Biochemist: The site on this bacterial DUF5615 domain-containing protein mixes acidic and basic side chains with exposed backbone and a few hydrophobic groups. How does an antibody Fv satisfy them all?

The target is: MRILLDENVDRRLKRDFTGGHEVVTVAEAGWVGKSNGEFLKLAEREFDVLLSTDKGIPHQQNLSGFDLTVLLLRARSNAYEDLAPLMDEVNAALESVESGTVVRISSDR

The starting Fv, numbered sequentially along each chain, is: VH: QVQLQQPGAELVKPGASVKLSCKASGYTFTSYPMHWVKQRPGRGLEWIGRINTYNGKAKYNEKFKSKATLTVDKPSSTAYMQLSSLTSEDSAVYYCARMPVTEIGDSDYWGQGTTLTVSS VL: QAVVTQESALTTSPGETVTLTCRSSTGPIGLGILANWVQEKPDHLFTGLIGGTNIRDPGVPARFSGSLIGDKAALTITGAQTEDEAIYFCALYYSKRFVFGGGTKLTVL

Folding the sequences together gives this model.
């Protein structure tokens, strides 16, 4: 699948994906500084999955109409060391993603 | 190098089914969707559908929903299109293609096409 | 469904600049509709030229460029060559779907 890492997600996570995905950062796409509405439309065109830590995305946008899955990570911080332990759950979730949904993945369990 | 290998020709009878293959090499098969395209002389190109090569979920052009079935075999890096209830209208060249939107610099790659002849 | 309109045929000469156009019945290209340009040469040889409306694919000669002219997508060949004689398809992309134009037959005499 084609996977977009939001600008607040550490790019080192690219190497923690399994399953043979194309993983691109917002910086590599040239989309830094877009509004959430603009950003989601761009992500929907070219990607299957958005990986983010921005809790505002589900509150600001109606995702049910988007051909995009949002994986929302919650950890102690956005540091790589705090996000990387979630990647086993991320990789498992990628086996059953559904368009127009938000899957929340948290370190507090 | 990226290559999409298709059989050159298939000859089938009306009412039968056929399964066309597209073997990918030179890239990670599960990273990109596979598209299928129909070409008939004088009718241009028609998009049939795409398949997510990681999870096997397909999207279809409405015209082809009852005609075409897209599948993948991940271990062999091969995409398949089955065409059912064949008629003379199904005689065409069929392509597999990796056609990402290239705002980020990806290239399109096309198979050489399979010529399907439905002979009464 | 969208109707994609292209010139049926154009004739040019070696060294001339020629512009092919592509129009969508559903609205302006560039707001949620991207145009890809694909070249077909004899023996069903398809080569991607332009993606995302204006991004030249790697290895494509610099004489090919994509742009917007008003509401249309345009493929410009600056200094046409005899090997550019081919059929050129516009493929409109929206919501992970493609719709093809009828193709423009370019003759270079």
């Amino acid at each position: 699948m084609r996977i977009l890492l939001d600008e607040n997600v550490d790019r080192r996570l690219k190497r923690d994906f399994t399953g043979g995905h194309e993983v691109v950062t917002v910086a590599e796409a040239g989309w830094v500084g877009k509004s959430n509405g603009e950003f989601l439309k761009l992500a929907e065109r070219e990607f299957d999955v958005l990986l983010s830590t921005d809790k505002g995305i589900p509150h600001q946008q109606n995702l049910s109409g988007f051909d995009l899955t949002v994986l929302l990570l919650r950890a102690r911080s956005n540091a790589y060391e705090d996000l990387a332990p979630l990647m086993d759950e991320v990789n498992a979730a990628l086996e059953s993603v559904e368009s127009g949904t938000v899957v929340r993945i948290s370190s507090d369990r | 190098q990226v290559q999409l290998q298709q059989p050159g020709a298939e000859l089938v009878k009306p009412g039968a089914s056929v399964k066309l293959s597209c073997k990918a090499s030179g890239y990670t098969f599960t990273s990109y969707p596979m598209h299928w395209v129909k070409q008939r002389p004088g009718r241009g190109l028609e998009w049939i559908g795409r398949i997510n090569t990681y999870n096997g979920k397909a999207k279809y052009n409405e015209k082809f929903k009852s005609k075409a079935t897209l599948t993948v075999d991940k271990p062999s890096s091969t995409a398949y299109m089955q065409l059912s209830s064949l008629t003379s209208e199904d005689s065409a060249v069929y392509y597999c293609a990796r056609m990402p939107v290239t705002e980020i610099g990806d290239s399109d790659y096309w198979g050489q096409g399979t010529t399907l002849t439905v002979s009464s | 469904q969208a109707v994609v309109t292209q010139e049926s045929a154009l004739t040019t000469s070696p060294g001339e600049t020629v512009t092919l156009t592509c129009r969508s019945s559903t609205g302006p290209i560039g707001l949620g509709i991207l145009a890809n340009w694909v070249q077909e040469k004899p023996d069903h040889l398809f080569t991607g030229l332009i993606g995302g409306t204006n991004i030249r694919d790697p290895g494509v000669p610099a004489r090919f460029s994509g742009s917007l002219i008003g509401d249309k997508a345009a493929l410009t060949i600056t200094g046409a060559q005899t090997e550019d004689e081919a059929i050129y398809f516009c493929a409109l992309y929206y919501s992970k779907r493609f719709v093809f134009g009828g193709g423009t037959k370019l003759t270079v005499l």

Structural biologist: We can compare variants one by one with the best design so far. Every structure and outcome here is predicted, with no binding measured.

Biochemist: What does heavy-chain Y54I do?

Structural biologist: The modelled interface deteriorates sharply. This CDR-H2 tyrosine lies against target M1, G19, H21 and E95 and hydrogen-bonds to E95. With isoleucine, the Fv cannot be placed reliably. Both ring and hydroxyl are gone, so either could matter. We keep the starting design.

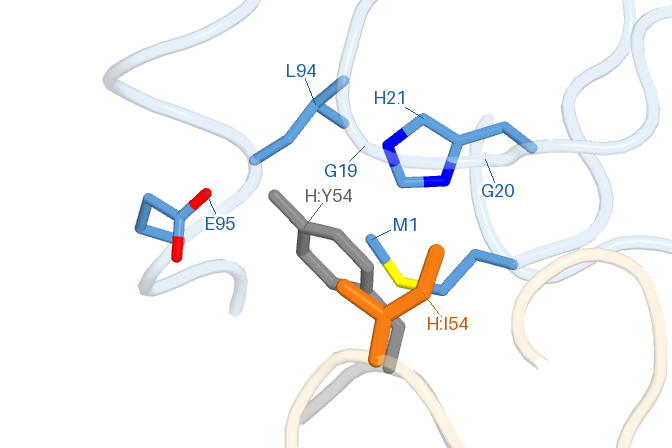
Heavy-chain Y54I overlaid on the earlier pose near target M1, H21 and E95, with the old side chain gray, the new one orange and target residues blue. Only one of the repeated predictions is pictured each time, with dashes for its possible hydrogen bonds; a bond that most other predictions lack is treated as absent in the text.

Biochemist: And heavy-chain P33L/R50Q/N52D?

Structural biologist: Computed binding goes far down, and the docking becomes uncertain. In the starting heavy chain, P33 grazes target R2, R50 forms a salt bridge with target D48, and N52 rests on target M1. Removing a positive charge and adding a negative one near an aspartate could hurt, but the effects cannot be separated.

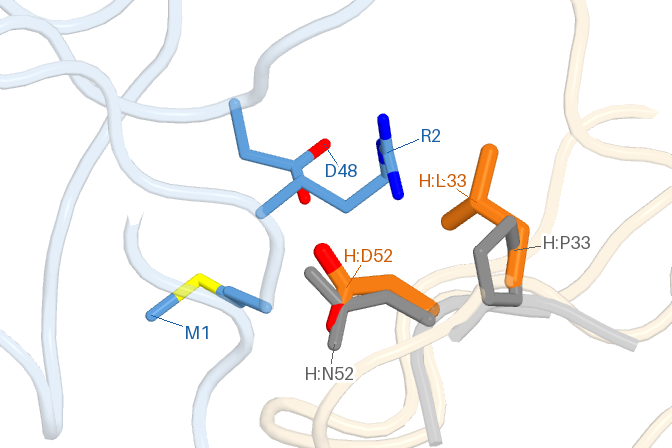
Heavy-chain N52D and P33L overlaid on the earlier pose, with target M1, R2 and D48.

Biochemist: What about heavy-chain E103T, in CDR-H3?

Structural biologist: This variant is expected to be a stronger binder and becomes the best design so far. The glutamate pairs with target R45 but also sits near the like charge of target E46. Threonine gives up the salt bridge and hydrogen-bonds to E46 through its backbone, while heavy-chain Y32 gains a hydrogen bond to target E22. Relief of repulsion plausibly outweighs the lost pairing.

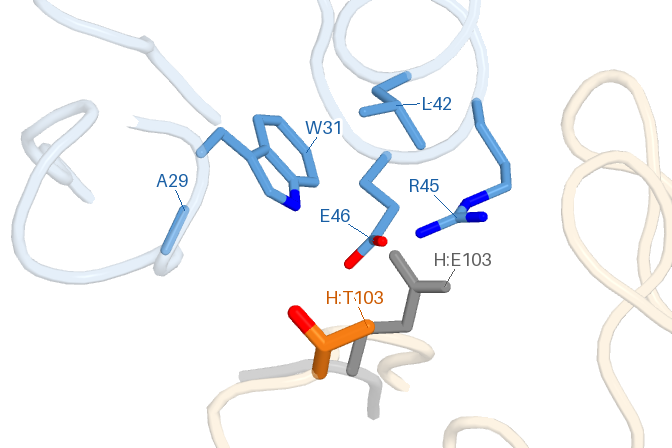
Heavy-chain E103T with target A29, W31, R45 and E46.

Biochemist: How does heavy-chain Y54F fare?

Structural biologist: The modelled interface improves, and we carry it forward. Phenylalanine keeps the ring's contacts with target M1, G19, H21, L94 and E95, losing the hydrogen bond to E95. That bond may not repay the cost of taking water away from a hydroxyl and a carboxylate.

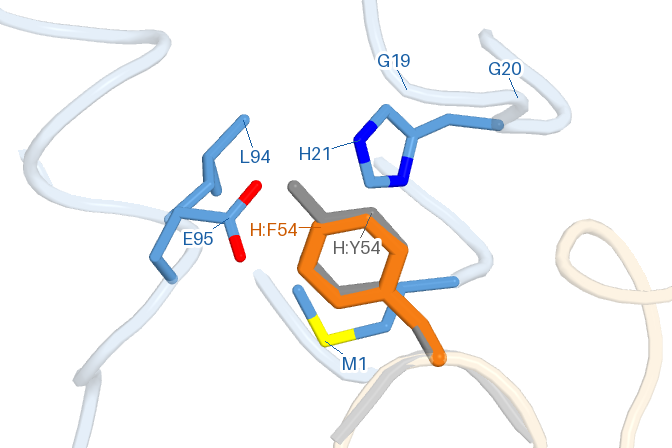
Heavy-chain Y54F among target M1, G19, H21, L94 and E95.

Biochemist: What happens with light-chain L31R/Y93W/K96W?

Structural biologist: A much weaker binder is predicted, with no dependable binding mode. Light-chain L31 and Y93 both hydrogen-bond with target R45. Light-chain K96 bonds to the backbone of target E44, F47 and D67 and forms a salt bridge with D67. Tryptophan cannot reproduce that charged network, though the other substitutions may contribute too.

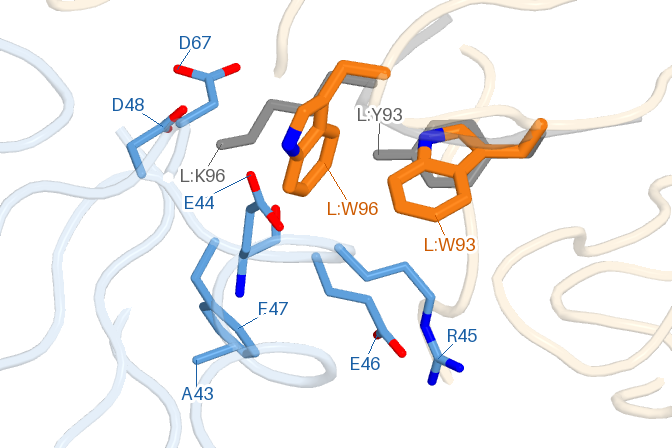
Light-chain K96W and Y93W overlaid on the earlier pose, with target E44, R45, F47 and D67.

Biochemist: And heavy-chain Y32K/F54L/N55M?

Structural biologist: Computed binding drops steeply, and the model finds no convincing placement. The heavy chain loses the Y32 ring and hydroxyl that meet target E22, the F54 ring, and an N55 that only brushes target M1. This variant alone cannot tell us which matters most.

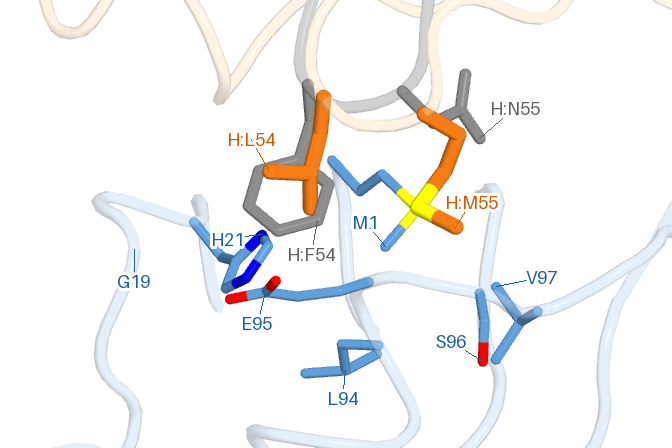
Heavy-chain F54L and N55M with target M1, H21, L94 and V97.

Biochemist: What does heavy-chain F54L do by itself?

Structural biologist: The modelled interface again deteriorates badly and the docking is unsettled, so this substitution could account for the previous result. Leucine is hydrophobic but, like isoleucine, lacks a flat face. The patch around target M1, G19 and H21 seems to need an aromatic ring.

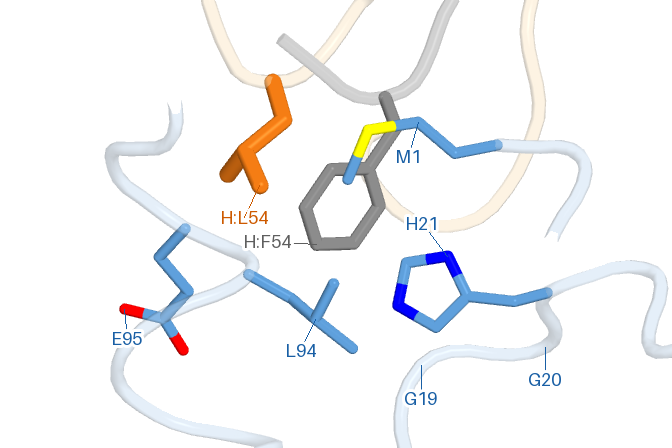
Heavy-chain F54L with target M1, G19, H21, L94 and E95.

Biochemist: What about light-chain G32L/D57V?

Structural biologist: It is expected to be a far weaker binder, with no reliable position on the target. Neither original residue, in CDR-L1 and CDR-L2 respectively, makes a lasting target contact, so contacts do not explain this. Replacing glycine might disturb the loop's shape.

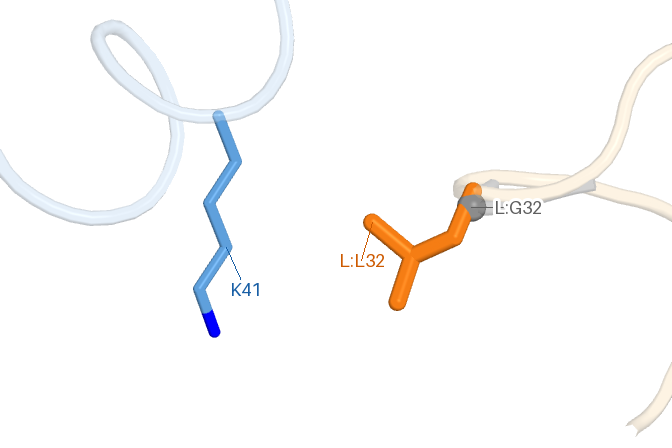
Light-chain G32L overlaid on the earlier pose near target K41.

Biochemist: And heavy-chain S31T/T103L?

Structural biologist: Computed binding goes down a long way. At heavy-chain 31, threonine keeps the hydrogen bonds to target G20 but loses serine's contacts with H21. At heavy-chain 103, leucine lies against target E46 and F47, giving up threonine's hydrogen bonds with E46 and the A29 backbone, and its contact with W31. Heavy-chain R50 also switches from target D48 to D67, among other shifts, so the added bulk may displace the Fv.

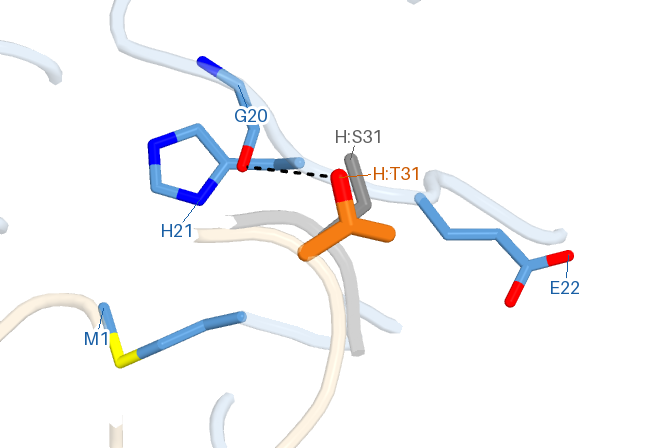
Heavy-chain S31T with target M1, G20, H21 and E22.

Biochemist: What does heavy-chain S31D give?

Structural biologist: The modelled interface deteriorates severely, leaving the Fv's placement in doubt. This CDR-H1 serine hydrogen-bonds to the backbone of target G20 and H21 and sits against E22. Aspartate would put a negative charge beside backbone carbonyls and a glutamate, which probably repel it.

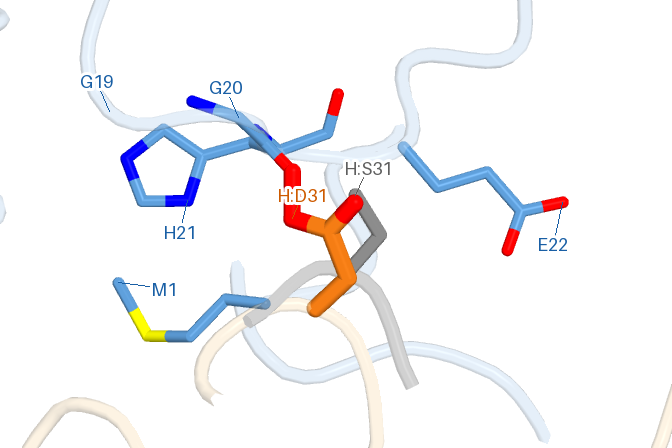
Heavy-chain S31D with target G20, H21 and E22.

Biochemist: What about heavy-chain S31A/I104V together with light-chain L31E?

Structural biologist: Computed binding goes up, and this becomes the best design so far. The alanine keeps the backbone-to-backbone bond with target G20 and still fits against H21 and E22, so serine's hydroxyl appears dispensable. The valine, like the isoleucine, only skims target E28. The light-chain glutamate loses leucine's contact with target L42 and its backbone bond to R45, but brings a complementary charge near that arginine. No single substitution can take the credit.

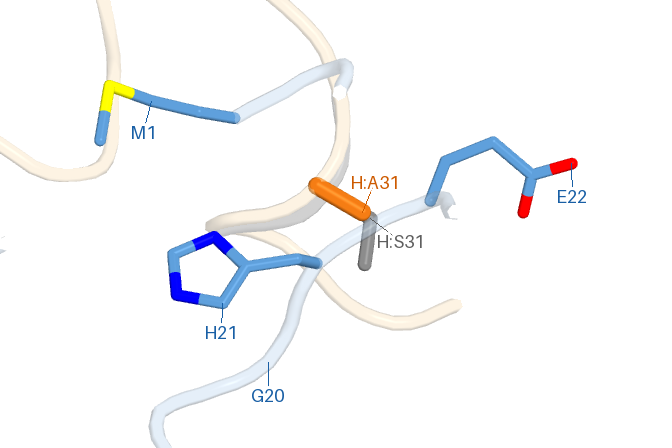
Heavy-chain S31A with target G20, H21 and E22.

Biochemist: And heavy-chain F54Y in this background?

Structural biologist: It is expected to be a weaker binder, so phenylalanine stays. The ring keeps its neighbours, the hydrogen bond to target E95 returns, and light-chain E31 gains a backbone bond to target R45. Extra hydrogen bonds need not help, and this hydroxyl again seems to cost more than it provides.

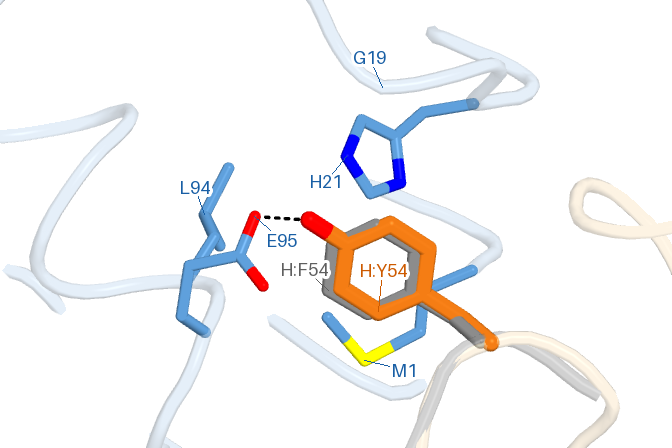
Heavy-chain F54Y with target M1, H21, L94 and E95.

Biochemist: What does heavy-chain G105S do?

Structural biologist: Computed binding is essentially unchanged. Neither residue holds a contact with the target, and CDR-H3 apparently tolerates the small side chain. We keep glycine.

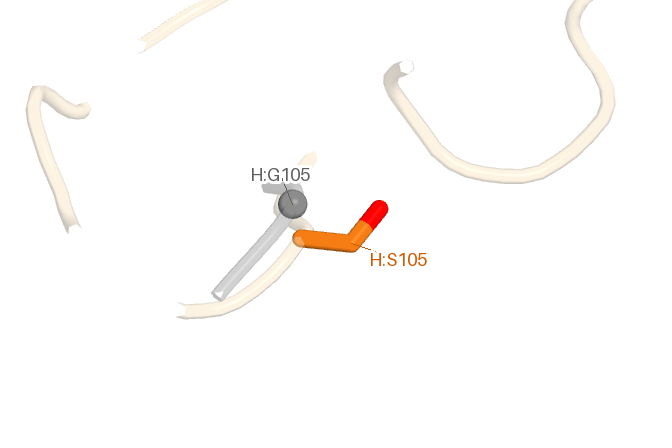
Heavy-chain G105S, with no target residue close enough to draw.

Biochemist: How about heavy-chain T30L/T103H?

Structural biologist: The modelled interface deteriorates greatly. At heavy-chain 30, leucine keeps the backbone bond with target M1 but has no hydroxyl for the backbone of G19 and G20. At heavy-chain 103, histidine loses threonine's hold on target A29, W31 and E46, making only glancing contact with R2, V24 and E46. Light-chain K96 also loses its salt bridge to target D67. Either substitution could be responsible.

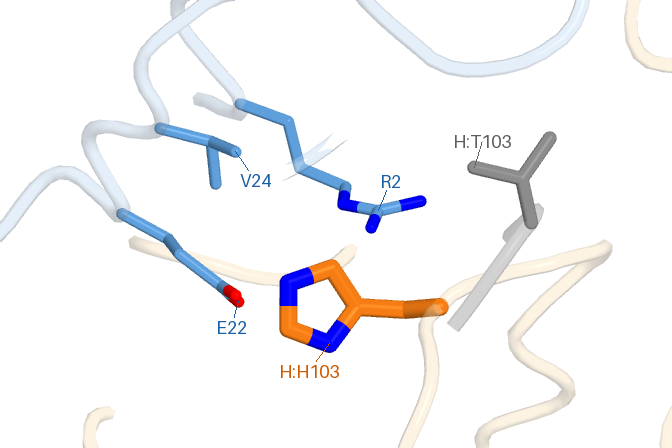
Heavy-chain T103H, with the old binder overlaid on the new pose, near target R2, E22 and V24.

Biochemist: And heavy-chain N55L/T102G?

Structural biologist: A stronger binder is predicted, and we keep both substitutions. Where asparagine only brushes target M1, leucine nestles against M1 and V97, extending the hydrophobic contact beside heavy-chain F54. Glycine gives up a marginal contact with target R2, and light-chain E31 gains a backbone bond to target R45. The leucine offers the clearest explanation, but it is not tested alone.

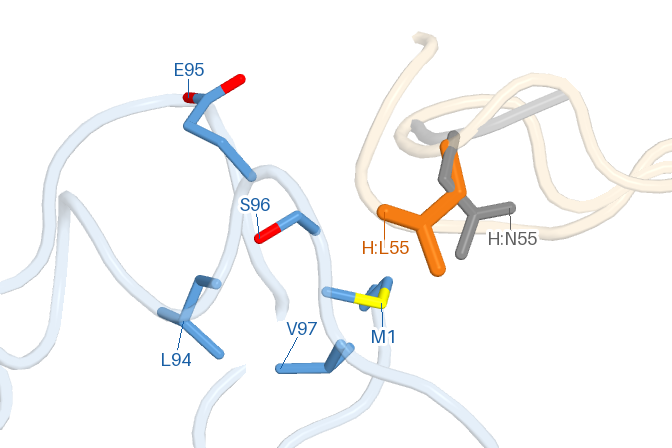
Heavy-chain N55L with target M1, L94 and V97.

Biochemist: What happens with heavy-chain N52L/F54W/L55V?

Structural biologist: Computed binding falls heavily, and no trustworthy complex emerges. All the original residues touch target M1. Tryptophan may be too large, valine too short to reach target V97, or leucine a poor fit in asparagine's place; their effects are entangled.

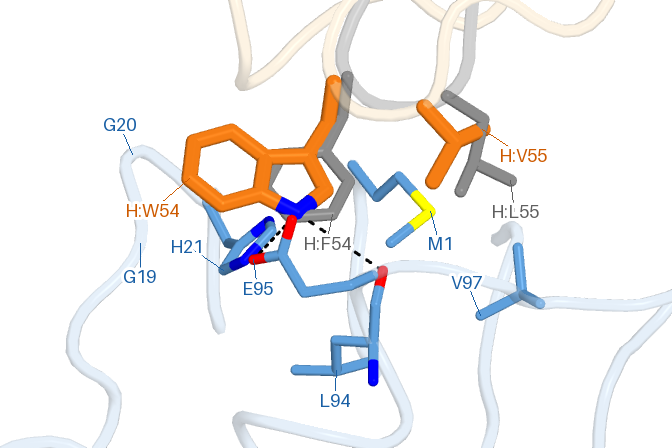
Heavy-chain F54W and L55V with target M1, H21, L94 and V97.

Biochemist: Which design comes out best overall?

Structural biologist: The one carrying heavy-chain S31A/Y54F/N55L/T102G/E103T/I104V and light-chain L31E. Its interface is modelled with confidence, and it is expected to be a much stronger binder than the start.

Its sequence is: VH: QVQLQQPGAELVKPGASVKLSCKASGYTFTAYPMHWVKQRPGRGLEWIGRINTFLGKAKYNEKFKSKATLTVDKPSSTAYMQLSSLTSEDSAVYYCARMPVGTVGDSDYWGQGTTLTVSS VL: QAVVTQESALTTSPGETVTLTCRSSTGPIGEGILANWVQEKPDHLFTGLIGGTNIRDPGVPARFSGSLIGDKAALTITGAQTEDEAIYFCALYYSKRFVFGGGTKLTVL

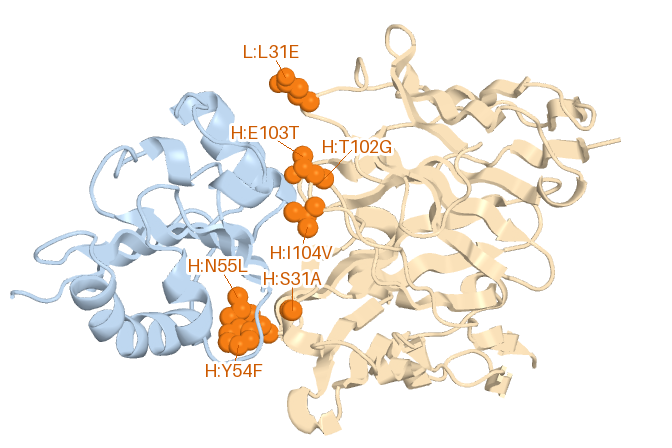
The final complex, with the target pale blue, the binder pale orange and side chains that differ from the start as orange spheres.

Biochemist: So what does this target want from a binder?

Structural biologist: The predictions favor phenylalanine at heavy-chain 54, against target M1, G19, H21 and L94, with leucine at heavy-chain 55 reaching V97. Along the target backbone near G20, they favor threonine at heavy-chain 30 and a small, uncharged residue at 31, with heavy-chain Y32 meeting target E22. Near target E46, heavy-chain 103 does best as a small, neutral threonine. The best design also retains heavy-chain R50 and K59 and light-chain K96 opposite target D48 and D67, and light-chain Y93 against target R45, though none is tested alone.

The predictions argue against leucine or isoleucine at heavy-chain 54, mildly against tyrosine there, and against acidic residues at heavy-chain 31 or 103. With less certainty, because the substitutions come in groups, they also discourage bulk at heavy-chain 103 and removing the positive charges that face the target's aspartates.